Editing a nanobody against an actinomycete glyoxalase

The target was a glyoxalase from Actinomycetes, and the chain used here may represent one domain of the protein.

Target sequence: MSSELRPKLLVSDADSAIDFYTQALGAELILRIADDHGVVNHAELTLDSVVFALAQSVEEWGWNDPESVGGSPVLIMLTVSDPDATVGHMVKHGAELVIPVDNRPYGKRQGRVKDPFGHLWVISGEPR

The site combined strand residues (Ile33, Ala34, Asn41 and His42), a largely acidic loop (Asp35, Asp36 and His37), and a helical patch (Glu60 and Trp61) followed by Trp63. The binder was a nanobody of 112 residues.

Starting sequence: EVQLVESGGGLVQAGGSLRLSCVASGITGNLDFMAWYRQPPGNERDWVATIGPDTIRYADSVKGRFTVSRDNAKNTLYLQMNSLEPEDTATYYCWDIDRTIWGQGTLVTVSS

Here is the predicted structure of the unmutated complex.
């Protein structure tokens, strides 16, 4: 038996987040469950072999997005083949560069970005 | 294995009432984040209602006629449907938002 970890990102605007992750990361939307008012309670995206989920924040349920609570308590590490290109695409689509991509003394090439919804990403890959 | 099983569907005349049940088995915890959806014949699945711990929301088309309730002691979600119209004809599904599972559905047919 193997374990699987699937984060569910809470965002202020789920459809805008879907557009961002598909355009900036090349993710593919595979499931979207919403009400008649466009509130997405569950969506799933694939990125290569990784599946992650997202949903519209709902304060009454304690589903708070990072912007509403003043930051994110989580750093999401995504390993990619080209961290320079991935960070560049994210910034082009509205992410904020927090730490520029560079080779790190521990043997990885990494940068840190905050996406438009306040989630923090460490984009990691192999040195050039 | 977690399962949701809907029941209570059937044939009813316009203006009538039905009460649907969605019984959850194999769960740990409560049914805190649930929804009802329906799929009319030949159409996509439409949202009917969502129930959270402290909130209930309804589609405009069913407000005032349908009522969602939950009995956590019985692991059961209910949909009371009153003043049924032929447009309410559909297969009704419950959806567990946290566990990301659908029930198998129960058919409601409303005749004029």
């Amino acid at each position: 038996m193997s374990s699987e970890l699937r984060p569910k990102l809470l965002v202020s605007d789920a459809d805008s987040a879907i557009d961002f992750y598909t355009q900036a990361l090349g993710a593919e939307l595979i499931l979207r469950i919403a009400d008649d008012h466009g509130v997405v309670n569950h969506a799933e995206l694939t990125l290569d072999s990784v599946v992650f989920a997202l949903a519209q924040s709902v304060e009454e349920w304690g589903w708070n997005d990072p912007e509403s609570v003043g930051g994110s308590p989580v750093l999401i590490m995504l390993t990619v083949s080209d961290p320079d290109a991935t960070v560049g695409h994210m910034v082009k689509h509205g992410a904020e560069l927090v730490i520029p991509v560079d080779n790190r003394p521990y043997g990885k090439r990494q940068g840190r970005v905050k996406d438009p919804f306040g989630h923090l990403w460490v984009i990691s890959g192999e040195p050039r | 294995e977690v399962q949701l099983v809907e029941s209570g569907g059937g044939l009813v005349q316009a203006g009538g009432s039905l009460r649907l049940s969605c019984v959850a088995s194999g769960i740990t915890g409560n049914l805190d984040f649930m929804a009802w959806y329906r799929q009319p014949p030949g159409n996509e699945r439409d949202w009917v209602a969502t129930i959270g711990p402290d909130t209930i929301r309804y589609a405009d088309s069913v407000k005032g006629r349908f009522t969602v309730s939950r009995d956590n002691a019985k692991n059961t979600l209910y949909l009371q449907m009153n003043s049924l119209e032929p447009e309410d004809t559909a297969t009704y599904y419950c959806w567990d938002i946290d566990r990301t599972i659908w029930g198998q559905g129960t058919l409601v047919t409303v005749s004029s």

Numbering runs sequentially along each chain, without an antibody scheme. At the start, the binder's Phe33 in CDR1 and Thr50, Pro53 and Thr55 in CDR2 gathered around the target's helical patch, while its Trp47 and Arg57 met the acidic loop. CDR3 and the framework residues Tyr37 and Trp102 covered the target's strands.

All structures described here, and all gains, losses and neutral effects, were computational estimates rather than measurements. Each mutant was built on the best design so far, called the reference, and compared with it.

1. The edit P53D replaced a CDR2 proline that rested against target Trp61. In this mutant, predicted target binding was enhanced, and it became the reference. The aspartate only grazed target Glu60, so the contacts did not explain the gain. Removing the proline ring may have let the loop settle more comfortably.

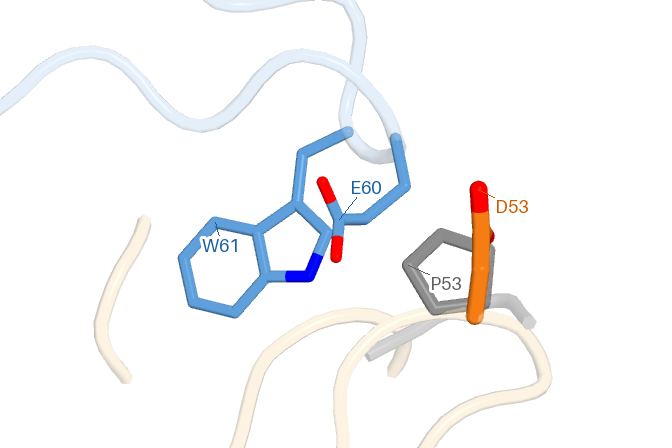
P53D beside target Glu60 and Trp61, with the old side chain in gray, the new one in orange and target residues in blue. Throughout, dashed lines are the polar contacts of just the one model drawn; the discussion ignores those that don't recur across predictions.

2. F33I, G52W and R57Y were made together. Binder Phe33 had lain against target Trp61, Gly52 had brushed the same residue, and Arg57 had formed a salt bridge with target Asp35. Relative to the reference, the edits made the modelled interaction far weaker, and they were discarded. No reliable pose emerged. The lost ring at 33, added bulk at 52 and lost charge at 57 could each have contributed.

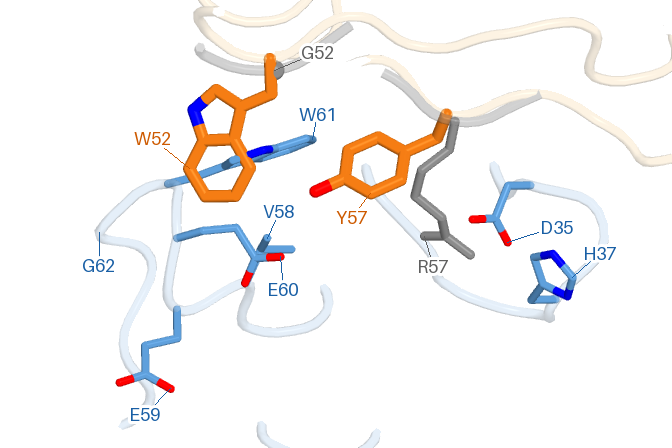
G52W and R57Y laid onto the earlier design's pose, near target Asp35, His37, Glu60 and Trp61.

3. I97V shortened a CDR3 isoleucine nestled among target Asn41, Trp61 and Trp63. Once it was introduced, the predicted interaction weakened sharply, so isoleucine stayed. The complex could not be placed with confidence. Valine keeps the branched shape but has one carbon fewer, and it may have left this largely aromatic patch underfilled.

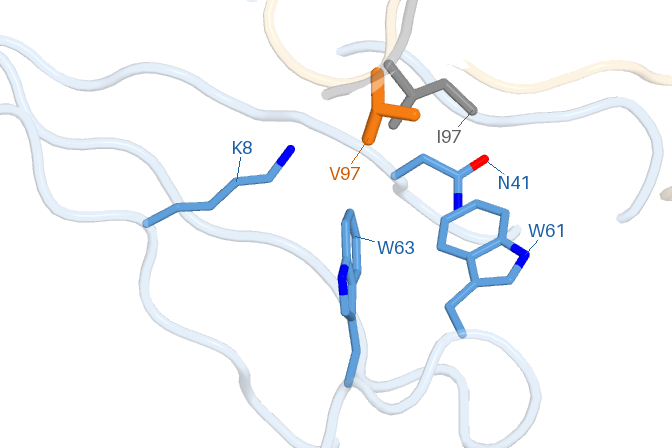
I97V with target Lys8, Asn41, Trp61 and Trp63.

4. I97M exchanged the same isoleucine, with its contacts to target Asn41, Trp61 and Trp63, for a longer, unbranched side chain. The affinity estimate showed a decline from the reference, and the edit was dropped. The pose was uncertain, but because methionine is also hydrophobic, the result suggested that shape mattered here too.

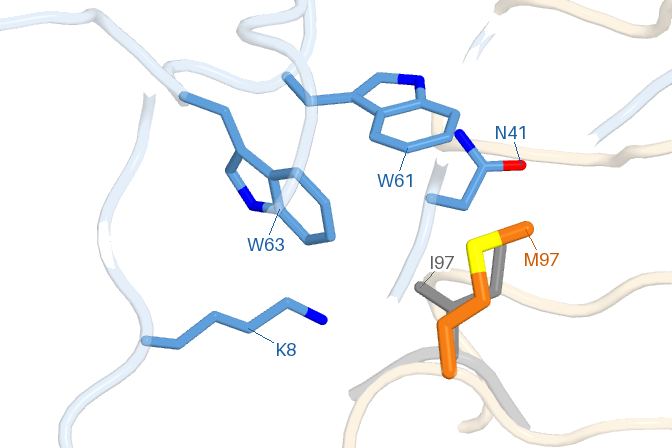
I97M near target Lys8, Asn41, Trp61 and Trp63.

5. G52E and D53S in CDR2 were combined with D98N in CDR3. The old residues had made only glancing contact with target Trp61, Glu60 and Trp63, respectively. Given these edits, the binder was expected to bind far worse, and none was kept. No dependable pose was available to assign blame, although a charged side chain in place of glycine beside target Trp61 was a plausible burden.

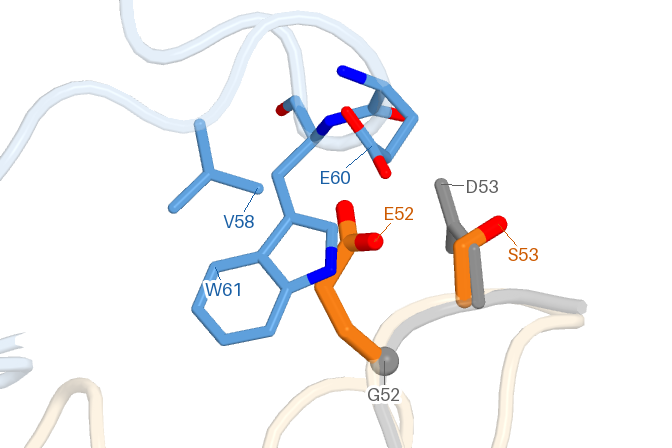
G52E and D53S laid onto the earlier design's pose, with target Val58, Glu60 and Trp61.

6. D53E, R57E and A59V all fell in CDR2. Binder Asp53 and Ala59 had lightly touched target Glu60 and Asp36, respectively, while Arg57 had paired with target Asp35. Compared with the reference, the set was predicted to reduce affinity greatly and was not adopted. The binding geometry was unresolved. Reversing the charge at 57 could have turned attraction into repulsion, though that edit was not tested alone.

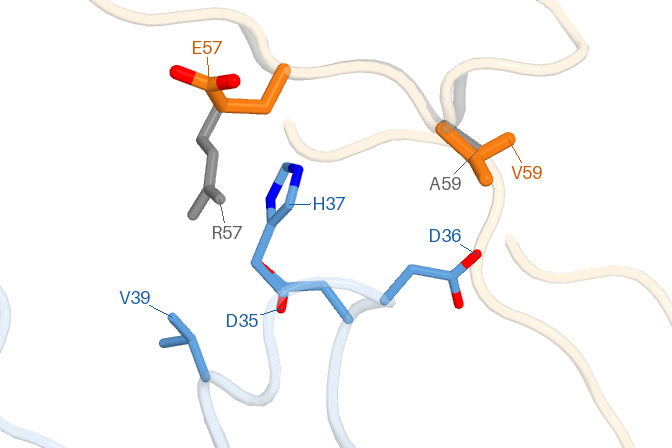
R57E and A59V with target Asp35, Asp36, His37 and Val39.

7. T100N altered a CDR3 threonine that leaned on target His42. This mutant's computed binding was diminished, and the reference stood. Asparagine kept the packing and hydrogen-bonded to target His42 and Glu44, while binder Trp47 and Trp95 gained contacts with target His37 and Asn41. These additions did not account for the loss. Perhaps the new bonds failed to repay the cost of stripping water from the amide.

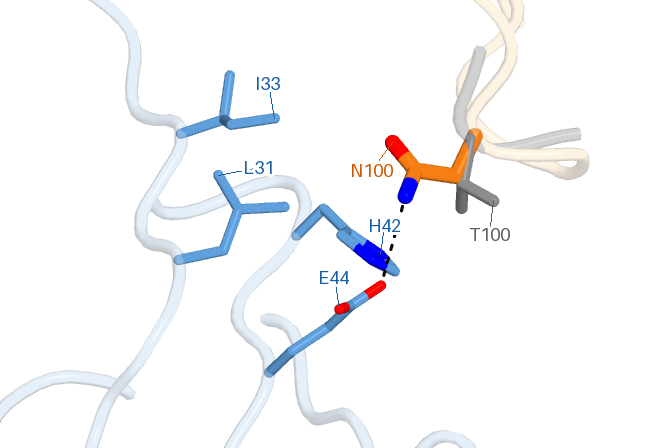
T100N among target Leu31, Ile33, His42 and Glu44.

8. G52V added a branched side chain where the CDR2 glycine had just reached target Trp61. Relative to the reference, it made the predicted interaction much weaker, and glycine was retained. No trustworthy pose was found. This single edit suggested that position 52 either had little spare room or needed a backbone conformation that glycine adopts most easily.

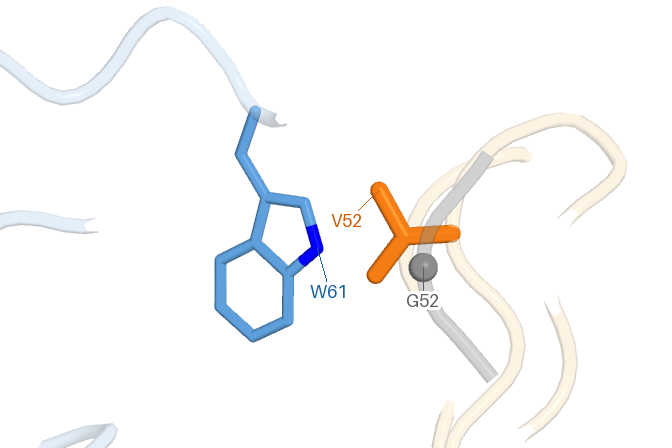
G52V next to target Trp61.

9. I97F put an aromatic ring in place of the isoleucine that contacted target Asn41, Trp61 and Trp63. Once it was introduced, the modelled interaction weakened greatly, and the mutant was set aside. Its placement was uncertain. Nearby tryptophans can offer ring stacking, but phenylalanine was probably too large or too flat for this space.

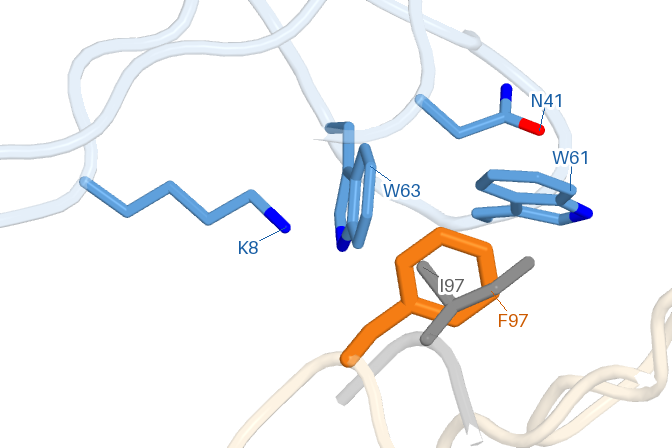
I97F with target Lys8, Asn41, Trp61 and Trp63.

10. G52R, D53P and A59V changed CDR2 residues that had skimmed target Trp61, Glu60 and Asp36, respectively. Estimated affinity showed a steep decline from the reference, which stayed in place. There was no convincing pose. Restoring proline undid the earlier favorable edit and arginine may have crowded position 52, but the three effects could not be separated.

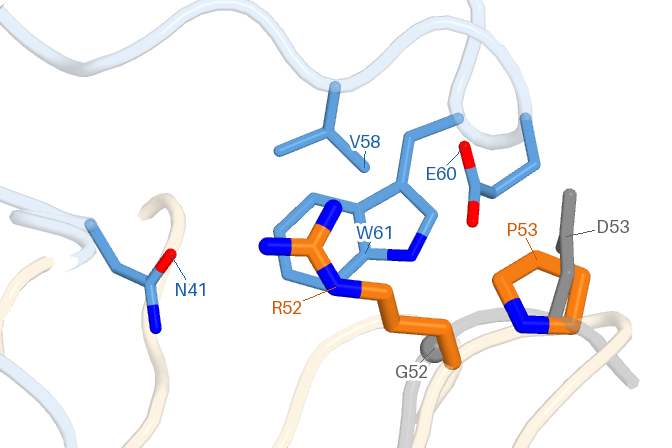
G52R and D53P laid onto the earlier design's pose, near target Asn41, Val58, Glu60 and Trp61.

11. R57K kept the positive charge of the binder residue that bridged to target Asp35. Given lysine, the binder was expected to bind worse, so arginine remained. The model gave no firm pose. Charge alone seemed insufficient, possibly because arginine reaches farther and its flat guanidinium group can engage both oxygens of a carboxylate.

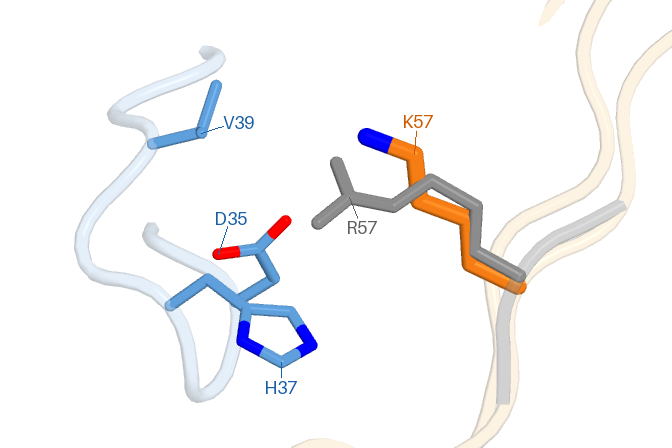
R57K with target Asp35, His37 and Val39.

12. F33H swapped the CDR1 phenylalanine lying against target Trp61 for a smaller, more polar ring. Compared with the reference, it was predicted to enhance affinity greatly, and it joined P53D in the new reference. Histidine still packed against target Trp61. Binder Asp53 now pressed against target Glu60 and made a backbone hydrogen bond with it, despite their like charges. The smaller ring may have let CDR2 sit closer to the helix.

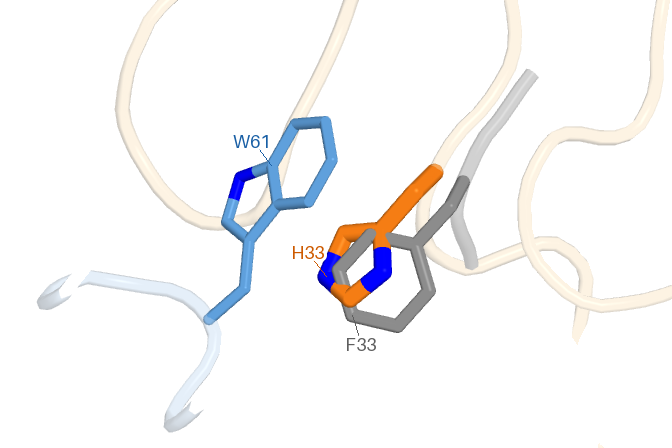
F33H beside target Trp61.

13. R57Y, this time alone, replaced the arginine paired with target Asp35. The mutant's predicted binding was diminished, and it was not carried forward. Tyrosine made only slight contact with target Glu60, and binder Trp47 gained packing against target His37. Neither appeared to make up for the missing salt bridge.

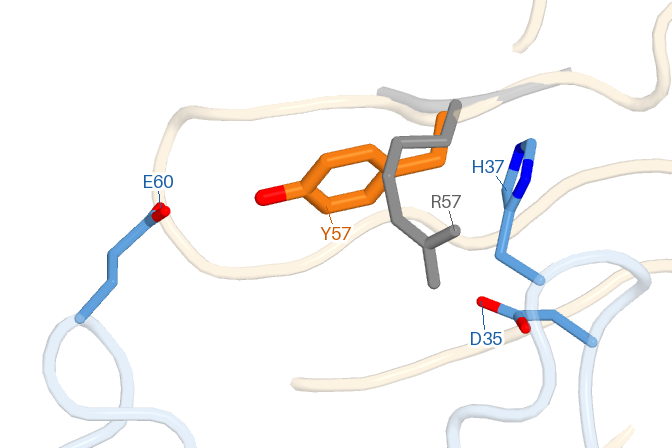
R57Y with target Asp35, His37 and Glu60.

14. D54S changed a CDR2 aspartate that made a backbone hydrogen bond with target Glu60 while holding a negative charge close to it. Relative to the reference, the edit made the computed interaction neither clearly stronger nor weaker, so the reference was unchanged. Serine preserved the backbone bond and added one through its hydroxyl. The chemistry looked more compatible, but any benefit was apparently too small to register.

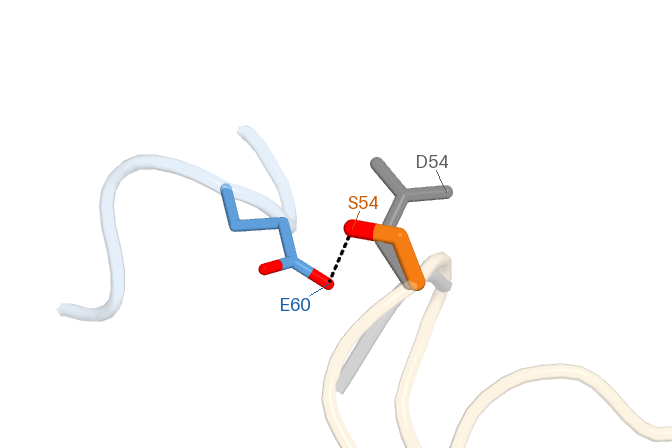
D54S beside target Glu60.

15. D54L replaced that same aspartate, backbone-bonded to target Glu60, with a hydrophobic residue. Once leucine was introduced, the predicted interaction weakened markedly, and the edit was rejected. Leucine found no stable partner, and binder Asp53 lost its hold on target Glu60, although binder Thr55 and Trp47 gained packing against target Glu60 and His37. Since serine had removed the charge harmlessly, leucine's nonpolar bulk probably disturbed the loop.

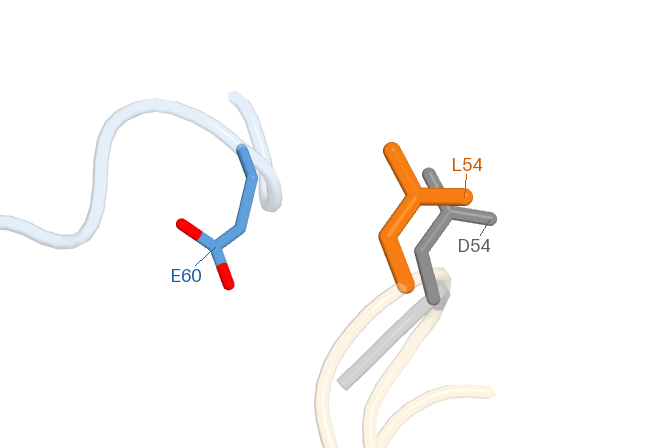
D54L beside target Glu60.

16. D54S was combined with A59S and T100A. Binder Asp54 had bonded through the backbone to target Glu60, Ala59 had grazed target Asp36, and Thr100 had rested on target His42. The affinity estimate showed an improvement, and all three edits entered the reference. Ser54 made backbone and side-chain hydrogen bonds with target Glu60, Ser59 bonded to target Asp36, and Ala100 still contacted target His42. Binder Tyr37 also gained packing with target Ala34 and a hydrogen bond to target Asn41, while the backbone of binder Ile97 bonded to target Lys8. Small hydroxyl groups suit exposed carboxylates, and alanine may have allowed closer seating, but no single edit could be credited.

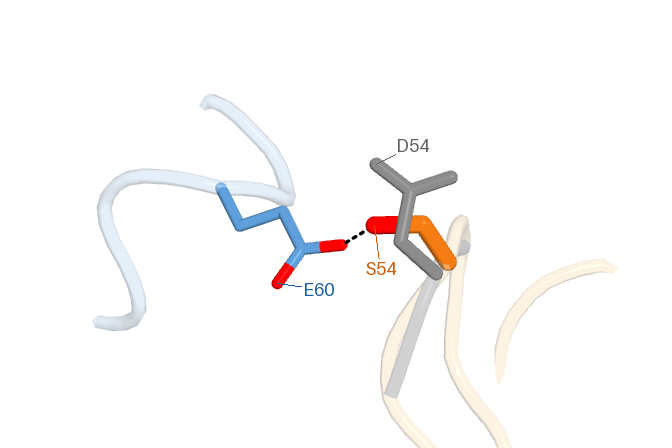
D54S, one of this mutant's three edits, with target Glu60.

17. T55R replaced a CDR2 threonine that held target Glu60 through both backbone and side-chain hydrogen bonds. Given arginine, the binder was expected to bind worse, and threonine was kept. The new residue scarcely contacted the glutamate. An opposite charge on a long, flexible chain seemed a poor substitute for short, well-placed hydrogen bonds.

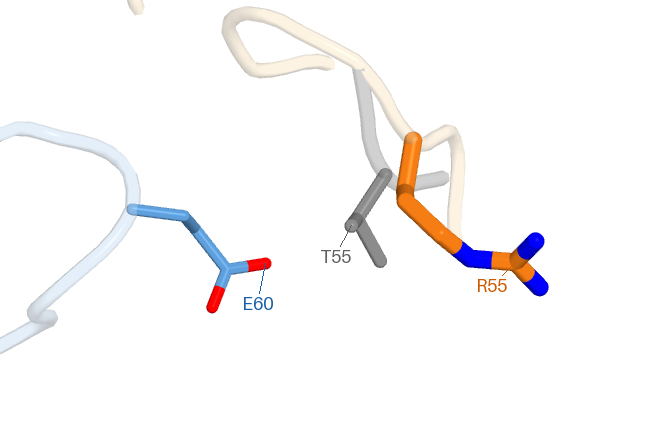
T55R near target Glu60.

18. I97L moved the branch point of the isoleucine that packed against target Asn41, Trp61 and Trp63 and bonded through its backbone to target Lys8. Compared with the reference, it was predicted to reduce affinity greatly and was discarded. Leucine kept the other contacts but lost target Trp63, and binder Tyr37 no longer packed against target Ala34. As with valine, methionine and phenylalanine, the likely problem was a poorer fit than isoleucine provided.

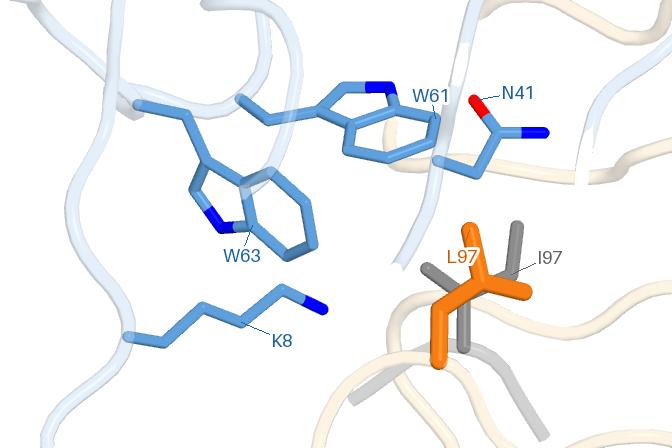
I97L among target Lys8, Asn41, Trp61 and Trp63.

19. L31I came with the reversions S59A and A100T. Binder Leu31 in CDR1 had no lasting target contact, Ser59 had bonded to target Asp36, and Ala100 had lain against target His42. This mutant's modelled binding was diminished, and the reference held. Binder Ile31 also found no steady partner, Ala59 lost the hydrogen bond, and Thr100 kept the packing. The contacts that binder Tyr37 and Ile97 had gained in mutant 16 disappeared. This suggested that Ser59, Ala100 or both supported that arrangement, though an effect of L31I could not be excluded.

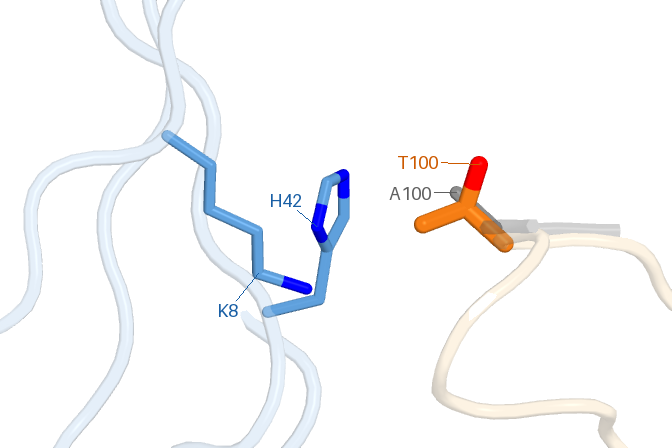
A100T with target Lys8 and His42.

The best design overall was mutant 16, which carried F33H, P53D, D54S, A59S and T100A. It was predicted to bind far better than the starting nanobody, and its interface was modelled with confidence.

Final sequence: EVQLVESGGGLVQAGGSLRLSCVASGITGNLDHMAWYRQPPGNERDWVATIGDSTIRYSDSVKGRFTVSRDNAKNTLYLQMNSLEPEDTATYYCWDIDRAIWGQGTLVTVSS

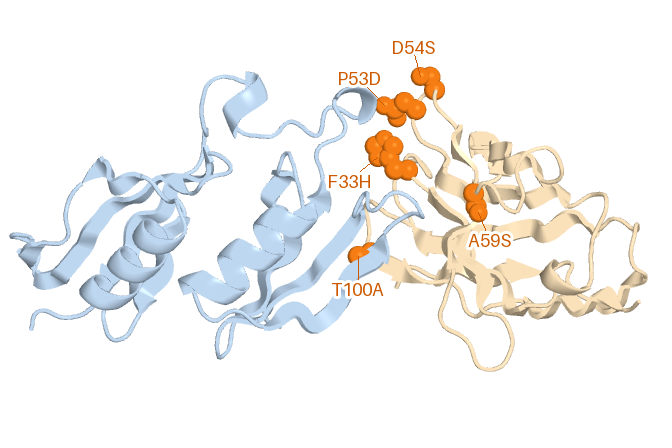
The whole final complex, with the target in pale blue, the binder in pale orange and side chains that differ from the start as orange spheres.

Around target Trp61 and Trp63, the predictions favored a precise fit: histidine over phenylalanine at binder position 33, glycine at 52 and isoleucine at 97, with Thr50 also packing there. Over the target's strands, binder Tyr37, Trp95 and Trp102 supplied aromatic contacts to target Ile33, while binder Trp47 lay against the acidic loop. These aromatic residues and Thr50 were never edited, so their value was inferred from contacts alone.

Facing the target's acidic residues, the predictions favored arginine at binder position 57 for target Asp35, and a short, polar Asp53, Ser54 and Thr55 stretch beside target Glu60. Serine at 59, bonded to target Asp36, and alanine at 100, against target His42, were favored as a set with Ser54. The edits to avoid, by these estimates, were added bulk at 52, leucine at 54, arginine at 55, replacement of Arg57 even by lysine, asparagine at 100, and hydrophobic substitutes for Ile97, however similar they looked.